The target, a lipocalin-like domain-containing protein from an Acidobacteriota bacterium (possibly one domain of it): MDDYSGMYAFIRDGEFLQLTIEEAGRVTGFISRYGDLESDRGVFLDQFFKQGKLEGNKLTFTTDTVHSVWYEFKGSVDRGQGKDRTEEDYYVIRGTLTENTIDANKKTSARTRQVAFKSFPLDAALPKTSN
The starting binder, a 76-residue three-helix miniprotein: NPPKVTPEEIEEILEEHMQYVEEVAKLPDKEEKIEEIKQKFGELFEKIKELPPEKSKQYSLLFKYKKAFAVIKLYQ

This is the structural model for those sequences.
């Protein structure tokens, strides 16, 4: 049985998505992203899943709102090009990501993009220090 | 300009920071300290980006795993 729990790349360098597959297909996790405001410069924003669900390989989630932004995702998790779990891209999350931004007048605008978030294992994170 | 910190210093700072995360995670009223923790992670990532490209890549991945553990630990 596949376990899709783990770490995935997000959009920008340094950003990531963490998932945990829980009982009954509930998915918990968060997105660690940069903000776009001057006040957010140099700081990661952590946006937890408000809802997350896995049905077969179909993944959906929404996040809480942090600094006026929240995300909605609909897509799937599949095997990627990695040969085994010690390689990057063993799993990939593919689908539609909607970024909802709330302006000062409480008006929401949405930007939708197609994404492919590749998994990365702890082994890839370890320093290569065999010296 | 040479980097402000070495890879070894980054590992030490991360380890010390993770120990602080463990202590804060035990507290009942920790929101202000969580913000301090997040600020420190941001500062540390900026230092990691100053490393030579090969080391910066290695330590960025390590950073992401450590940060993810910290966030999960703090919100358990």

The binder covers a largely greasy patch on the target. Strand residues M7, F16, F30, F44 and F48 supply much of it, and F120, P121, L122 and P127 extend it along a loop. Polar S32 and acidic D46 sit among the aromatics, while D13 and E15 add negative charge at one edge. Helix 3 of the binder makes most of the contacts. Its L61, Y65, A68, V71 and Y75 meet hydrophobic target residues, and its K67 forms a salt bridge with the target's D46 and a hydrogen bond with S32. Helix 2 adds F45, against the target's G14, Y34 and F44. The structures here are models, and every outcome is a computed change in binding that nobody has measured. Each trial is compared with the parent, the best-ranked design so far.

Trial 1 combines E11->D in helix 1 with L62->M, F63->S and K67->S in helix 3. The set is predicted to be strongly harmful, and the parent stays. In the parent, K67 holds the target's D46 and S32 and lies against F16 and F44, F63 also meets F44, and E11 and L62 only graze the target. The variant has no reliable placement, so its new contacts can't be read. Serine lacks both lysine's charge and phenylalanine's bulk, which may explain the loss, but the four mutations can't be separated.

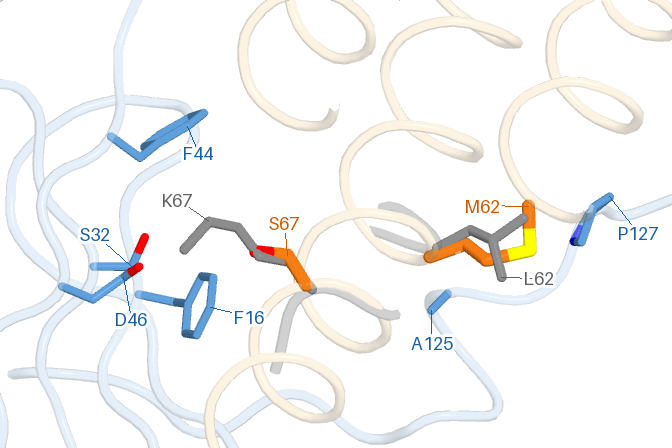
Close-up of K67->S and L62->M laid onto the earlier design's pose, with the old side chains gray, the new ones orange and target residues F16, S32, F44, D46, A125 and P127 blue. Each close-up shows one of several predicted models, with close polar atoms joined by dashes; the text counts only contacts that most of the models share.

Trial 2 makes A68->P, in the middle of helix 3. It ranks worse than the parent and is not kept. A68 sits against the target's M7, F16 and F30; P68 keeps F16, picks up F120 and loses the other two. The binder shifts, and F45, Y59 and L61 each give up a contact, while K38 gains a salt bridge with the target's D46. A likely reason is that rigid proline fits poorly inside a helix.

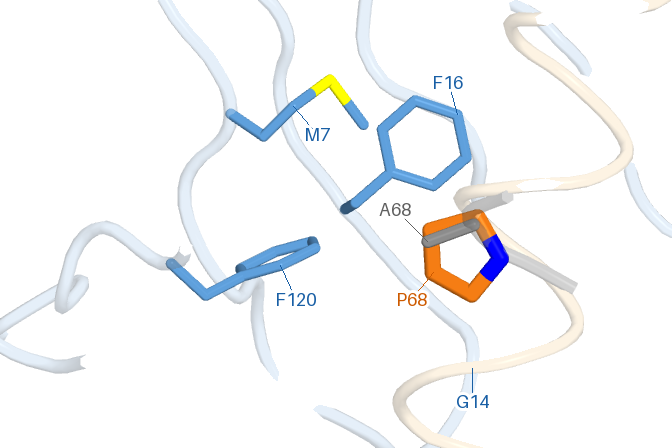
Close-up of A68->P, with the old binder laid onto the new pose and target residues M7, G14, F16 and F120 drawn.

Trial 3 makes V71->A, further along helix 3. The mutation is predicted to be strongly harmful, so V71 stays. This valine rests against the target's F30, D46 and F48. With alanine the model finds no dependable pose. Alanine is smaller and probably leaves the two phenylalanines poorly covered.

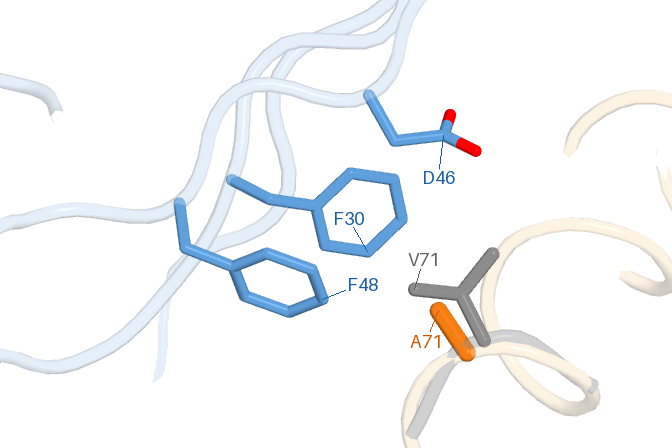
Close-up of V71->A laid onto the earlier design's pose, with target residues F30, D46 and F48 drawn.

Trial 4 makes K49->Y, near the end of helix 2. It ranks far worse than the parent, which is unchanged. K49 makes only slight contact with the target's Y34, and the tyrosine variant is not placed with any confidence. Losing a positive charge near the target's acidic D13 may matter, though so slight a contact doesn't account for so large a drop.

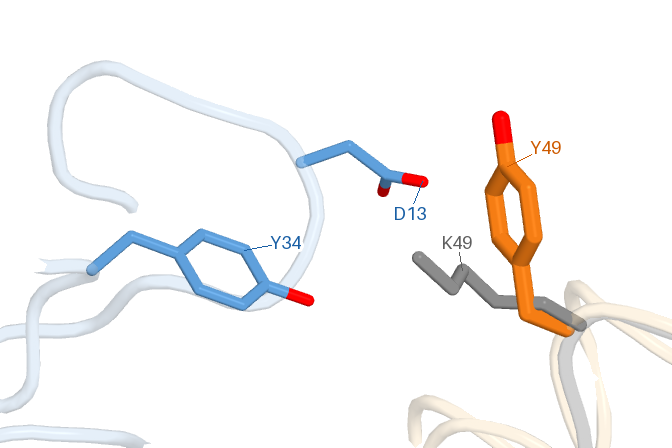
Close-up of K49->Y laid onto the earlier design's pose, with target residues D13 and Y34 drawn.

Trial 5 makes E11->M, in helix 1. This too is predicted to be strongly harmful, and E11 remains. The glutamate only brushes the target's P127, and the methionine variant yields no trustworthy pose. The contacts don't explain the result.

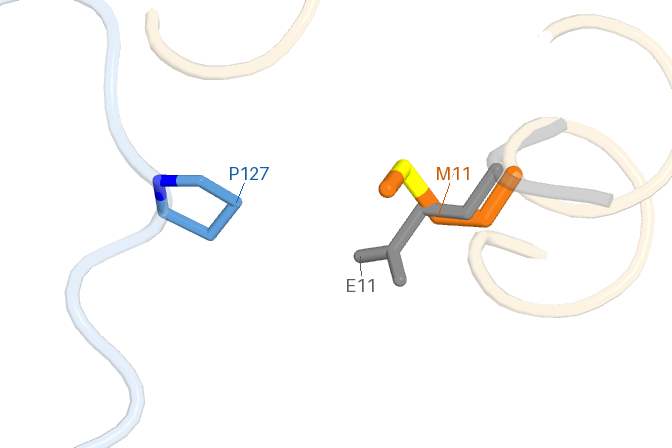
Close-up of E11->M laid onto the earlier design's pose, with target residue P127 drawn.

Trial 6 combines E46->D and K49->A in helix 2 with K64->E and K67->A in helix 3. Together they rank worse, and none is carried forward. In the parent, K64 lies against the target's G14, F16 and F120, K67 makes its salt bridge and hydrogen bond, and E46 and K49 lightly touch Y34. The variant adopts a different pose in which none of the four new residues keeps a lasting contact. The set removes three positive charges from a binder facing acidic residues, a plausible cause, but the trial can't say which change matters most.

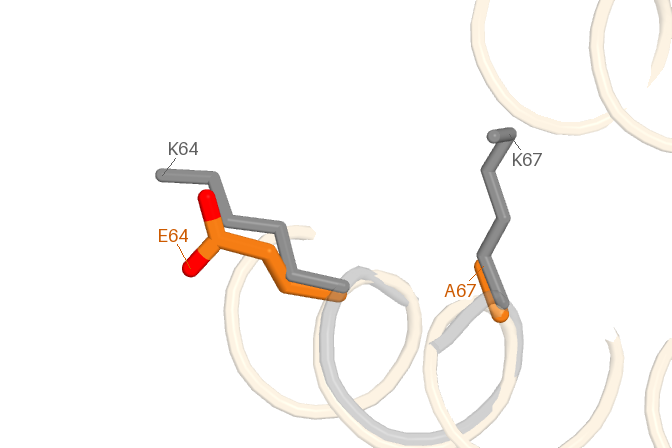
Close-up of K64->E and K67->A, with the old binder laid onto the new pose and no target residue near enough to be drawn.

Trial 7 makes K64->E alone. It is predicted to be strongly harmful, and the lysine is retained. K64 rests on the target's G14, F16 and F120, and no confident arrangement is found for the glutamate. The mutation puts a negative charge near the target's E15, where repulsion is the likely problem. It also shows that this change is damaging without the other three from trial 6.

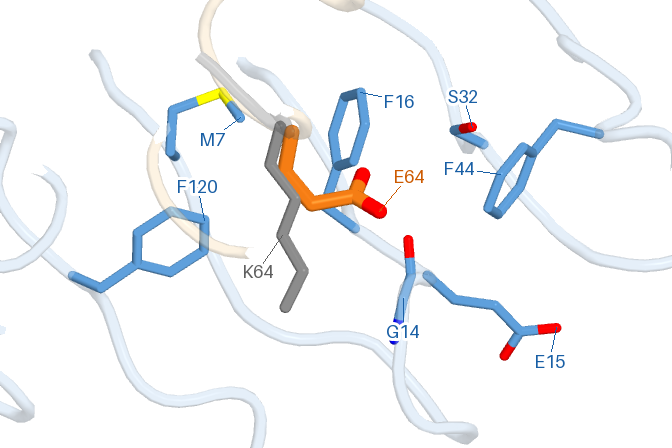
Close-up of K64->E laid onto the earlier design's pose, with target residues M7, G14, E15, F16, S32, F44 and F120 drawn.

Trial 8 makes L61->N, in helix 3. The variant ranks worse and the parent stands. L61 sits against the target's F120, A124 and A125, whereas N61 has only a passing contact with E88. The pose moves: K38 gains a salt bridge with the target's D46 and E46 a hydrogen bond to Y34, but Y59 loses P127 and V71 loses F48. Polar asparagine is probably a poor partner for a hydrophobic surface.

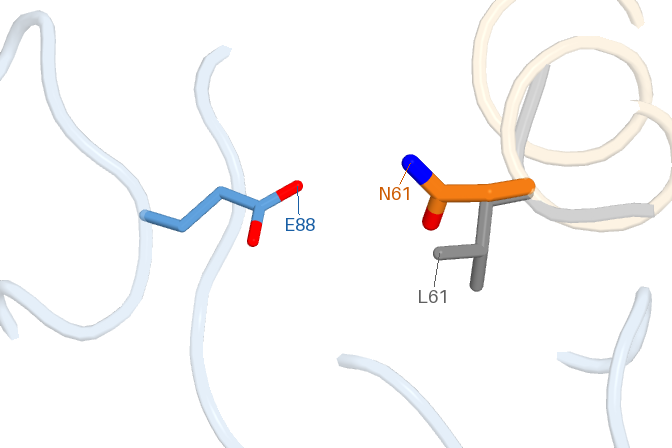
Close-up of L61->N, with the old binder laid onto the new pose and target residue E88 drawn.

Trial 9 makes V71->I, in helix 3. It is predicted to be strongly helpful and ranks far better, so I71 enters the parent. Isoleucine meets the same three target residues as valine did, F30, D46 and F48, and K38 in helix 2 now forms a salt bridge with D46. The slightly larger greasy side chain may cover the phenylalanines better.

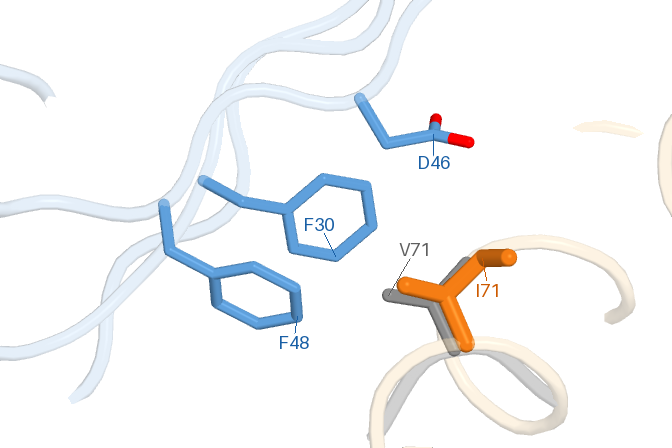
Close-up of V71->I, with target residues F30, D46 and F48 drawn.

Trial 10 makes L62->I, in helix 3. The mutation is predicted to be helpful, and the new parent carries both I62 and I71. L62 lies against the target's L126, and I62 rests on P127 instead. One hydrophobic contact replaces another of much the same kind, so the contacts don't show why the design improves.

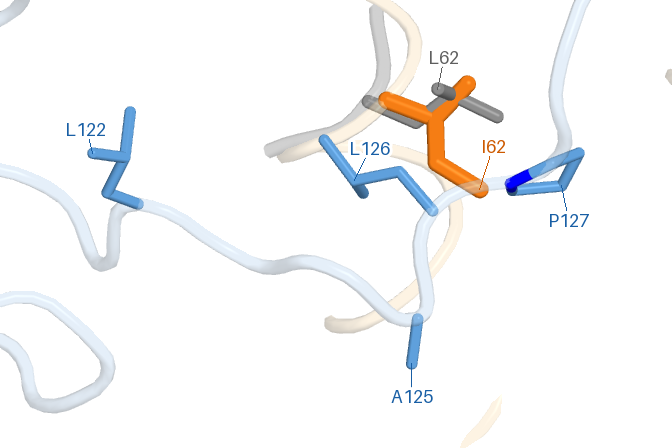
Close-up of L62->I, with target residues L122, A125, L126 and P127 drawn.

Trial 11 combines E15->S in helix 1, K38->R in helix 2, and K66->I and I71->R in helix 3. The set ranks far worse and is dropped. In the parent, I71 covers the target's F30, D46 and F48, K38 pairs with D46, K66 skims P127 and T129, and E15 has no lasting contact. The variant can't be placed reliably. A charged arginine in I71's greasy position is a plausible culprit, though the other three changes share the blame.

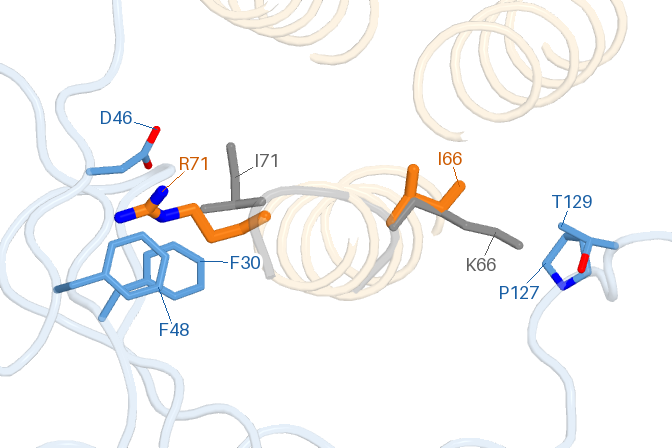
Close-up of I71->R and K66->I laid onto the earlier design's pose, with target residues F30, D46, F48, P127 and T129 drawn.

Trial 12 makes G42->A, in helix 2. It is predicted to be strongly harmful, and the parent keeps its glycine. The binder's G42 lightly touches the target's own G42 and F44; A42 sits more firmly against the target's G42, while L61 in helix 3 loses P121. These small changes don't explain so large a drop.

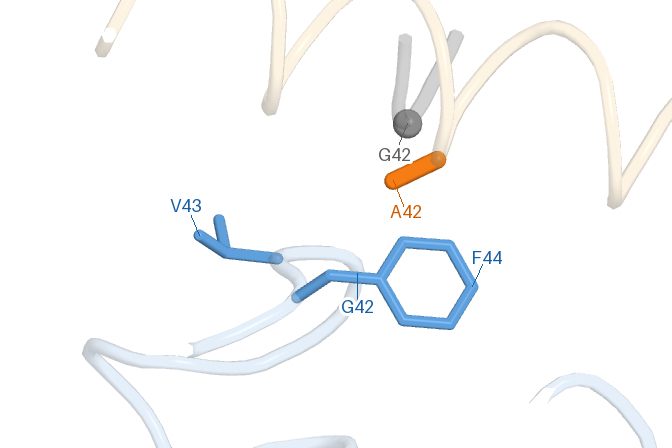
Close-up of G42->A in the binder, with target residues G42, V43 and F44 drawn.

Trial 13 makes K49->E, in helix 2. The variant ranks far worse, and K49 stays. As before, the lysine has only a faint contact with the target's Y34, and the new side chain has no dependable position. Reversing the charge near the target's D13 probably causes repulsion, in keeping with the losses seen when K49 becomes neutral.

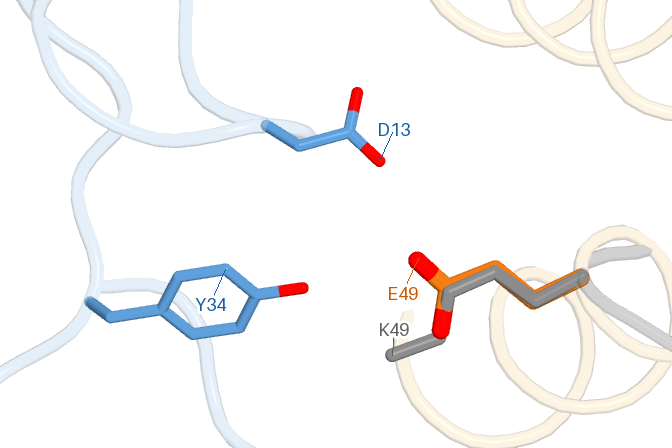
Close-up of K49->E laid onto the earlier design's pose, with target residues D13 and Y34 drawn.

Trial 14 combines I13->K in helix 1 with Y65->Q, K67->R and A68->P in helix 3. Together they are predicted to be harmful, and all four are set aside. Y65 touches the target's M7, F120 and L126 and hydrogen-bonds to the backbone of P121; Q65 reaches only A124. R67 keeps F16, F44 and the bond to S32 and adds one to the backbone of G14, but loses the salt bridge with D46. P68 keeps F16, gains F120 and loses M7, Q18 and F30. Position 13 makes no steady contact either way. The pose shifts, and although K64 gains a salt bridge with D13, L61 loses F120 and P121. Proline again seems a likely contributor, but the trial doesn't isolate it.

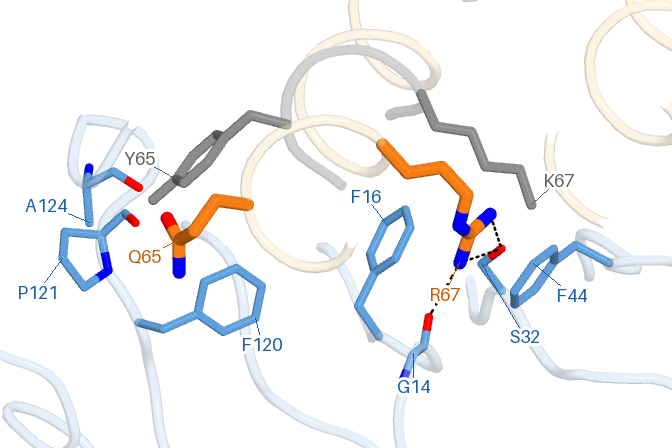
Close-up of K67->R and Y65->Q, with target residues G14, F16, S32, F44, F120, P121 and A124 drawn.

Trial 15 makes Y75->I, near the end of helix 3. It ranks far worse than the parent, so the tyrosine remains. Both side chains lie against the target's F48, but in the variant L61 loses P121, Y65 loses its hydrogen bond to the P121 backbone and A68 loses F30. Isoleucine has no aromatic ring to set against F48, which may be part of the cost.

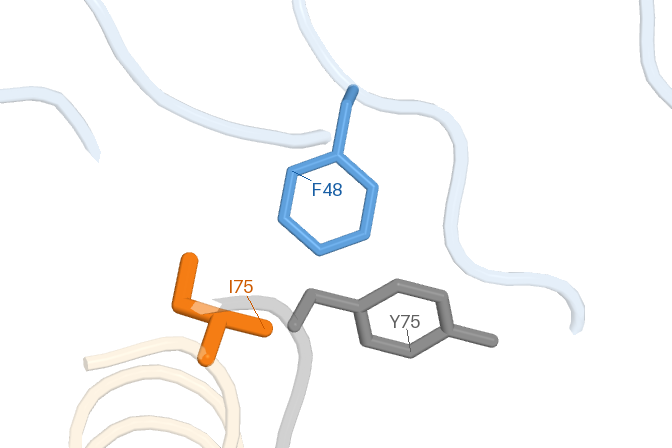
Close-up of Y75->I, with target residue F48 drawn.

Trial 16 combines E11->D in helix 1, K38->P in helix 2, and I62->Y and Y65->R in helix 3. The set is predicted to be strongly harmful and goes no further. P38 loses the salt bridge with the target's D46 and keeps only light contacts, Y62 loses P127, and position 11 has no steady contact before or after. R65 keeps F120 and gains L122, but gives up M7, L126 and the hydrogen bond to the P121 backbone. Lost charge pairing and a charged side chain on a greasy surface both fit the result, and neither is isolated.

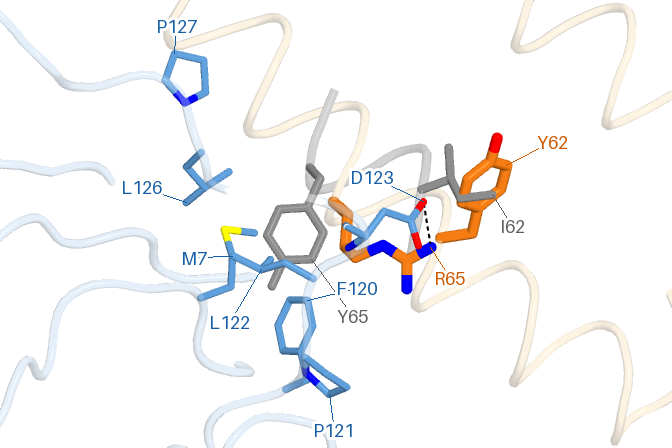
Close-up of Y65->R and I62->Y, with target residues M7, F120, P121, L122, D123, L126 and P127 drawn.

Trial 17 makes K38->N, in helix 2. The mutation ranks far worse, and K38 is kept. N38 replaces the salt bridge to the target's D46 with a hydrogen bond and lies against F44. The pose shifts; Y65 gains a hydrogen bond to E88, but L61 loses F120 and P121, and F63 loses F44. Asparagine's lack of charge probably weakens the hold on D46.

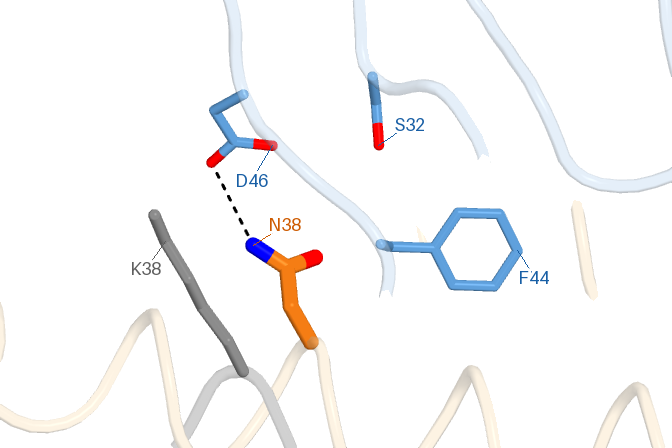
Close-up of K38->N, with target residues S32, F44 and D46 drawn.

Trial 18 combines K38->N and G42->A in helix 2 with K64->Y and I71->V in helix 3. The set is predicted to be helpful, ranks better than the parent and replaces it. N38 hydrogen-bonds to the target's D46 and to the backbone of F44, and A42 now rests on F44. Y64 keeps G14, F16 and F120 and adds a hydrogen bond to the G14 backbone. V71 holds the same three residues as I71. F41 gains F44 and Y75 gains D46, while F45 loses F44, A68 loses F30 and I72 loses Q18. K38->N and G42->A each did great harm alone, so their value here seems to depend on their companions. An aromatic ring at 64 suits F16 and F120 and may help, but the trial doesn't isolate it.

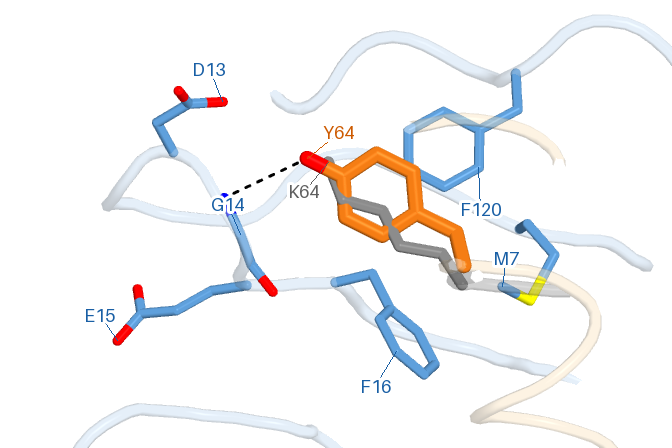
Close-up of K64->Y, with target residues M7, D13, G14, E15, F16 and F120 drawn.

The design from trial 18 is the best overall and ranks far better than the start. It differs from the starting binder by K38->N, G42->A, L62->I and K64->Y, with valine back at position 71: NPPKVTPEEIEEILEEHMQYVEEVAKLPDKEEKIEEINQKFAELFEKIKELPPEKSKQYSLIFYYKKAFAVIKLYQ

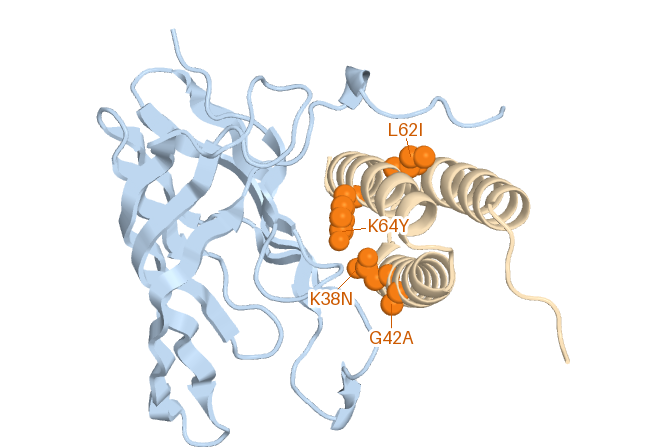
The whole final complex, with the target pale blue, the binder pale orange and the side chains that differ from the start shown as orange spheres.

What this target wants, according to the predictions, is a helix 3 that is greasy where it meets the aromatics and polar where it meets D46 and S32. Position 71 favors a branched aliphatic side chain against F30 and F48. Alanine does great harm there, and arginine appears only in a failed set. Isoleucine beats valine in the one direct comparison, yet the best design carries valine, so the choice between them may depend on the surroundings. Position 61 favors leucine over asparagine, beside F120 and its neighbors. Position 65 favors tyrosine, which combines greasy contacts with hydrogen bonds to the target's backbone, although its replacements were tried only in sets. Position 75 favors tyrosine over isoleucine against F48, and position 68 favors alanine, with proline best avoided.

Among the charged positions, K67 is best kept for its salt bridge with D46 and hydrogen bond to S32; serine, alanine and arginine all appear in sets that lose, so the evidence is suggestive. At 64, glutamate is to be avoided, while lysine is workable and tyrosine does well in company. K49 is worth keeping despite its faint contact, since both single replacements do great harm. The same caution applies to E11, which hydrogen-bonds to the target's S130 in the final model.

Positions 38 and 42 depend on context. Asparagine and alanine fail there one at a time, yet belong to the best design, so the predictions favor testing them together with tyrosine at 64 and valine at 71. Isoleucine at 62 is a modest gain whose cause remains unclear.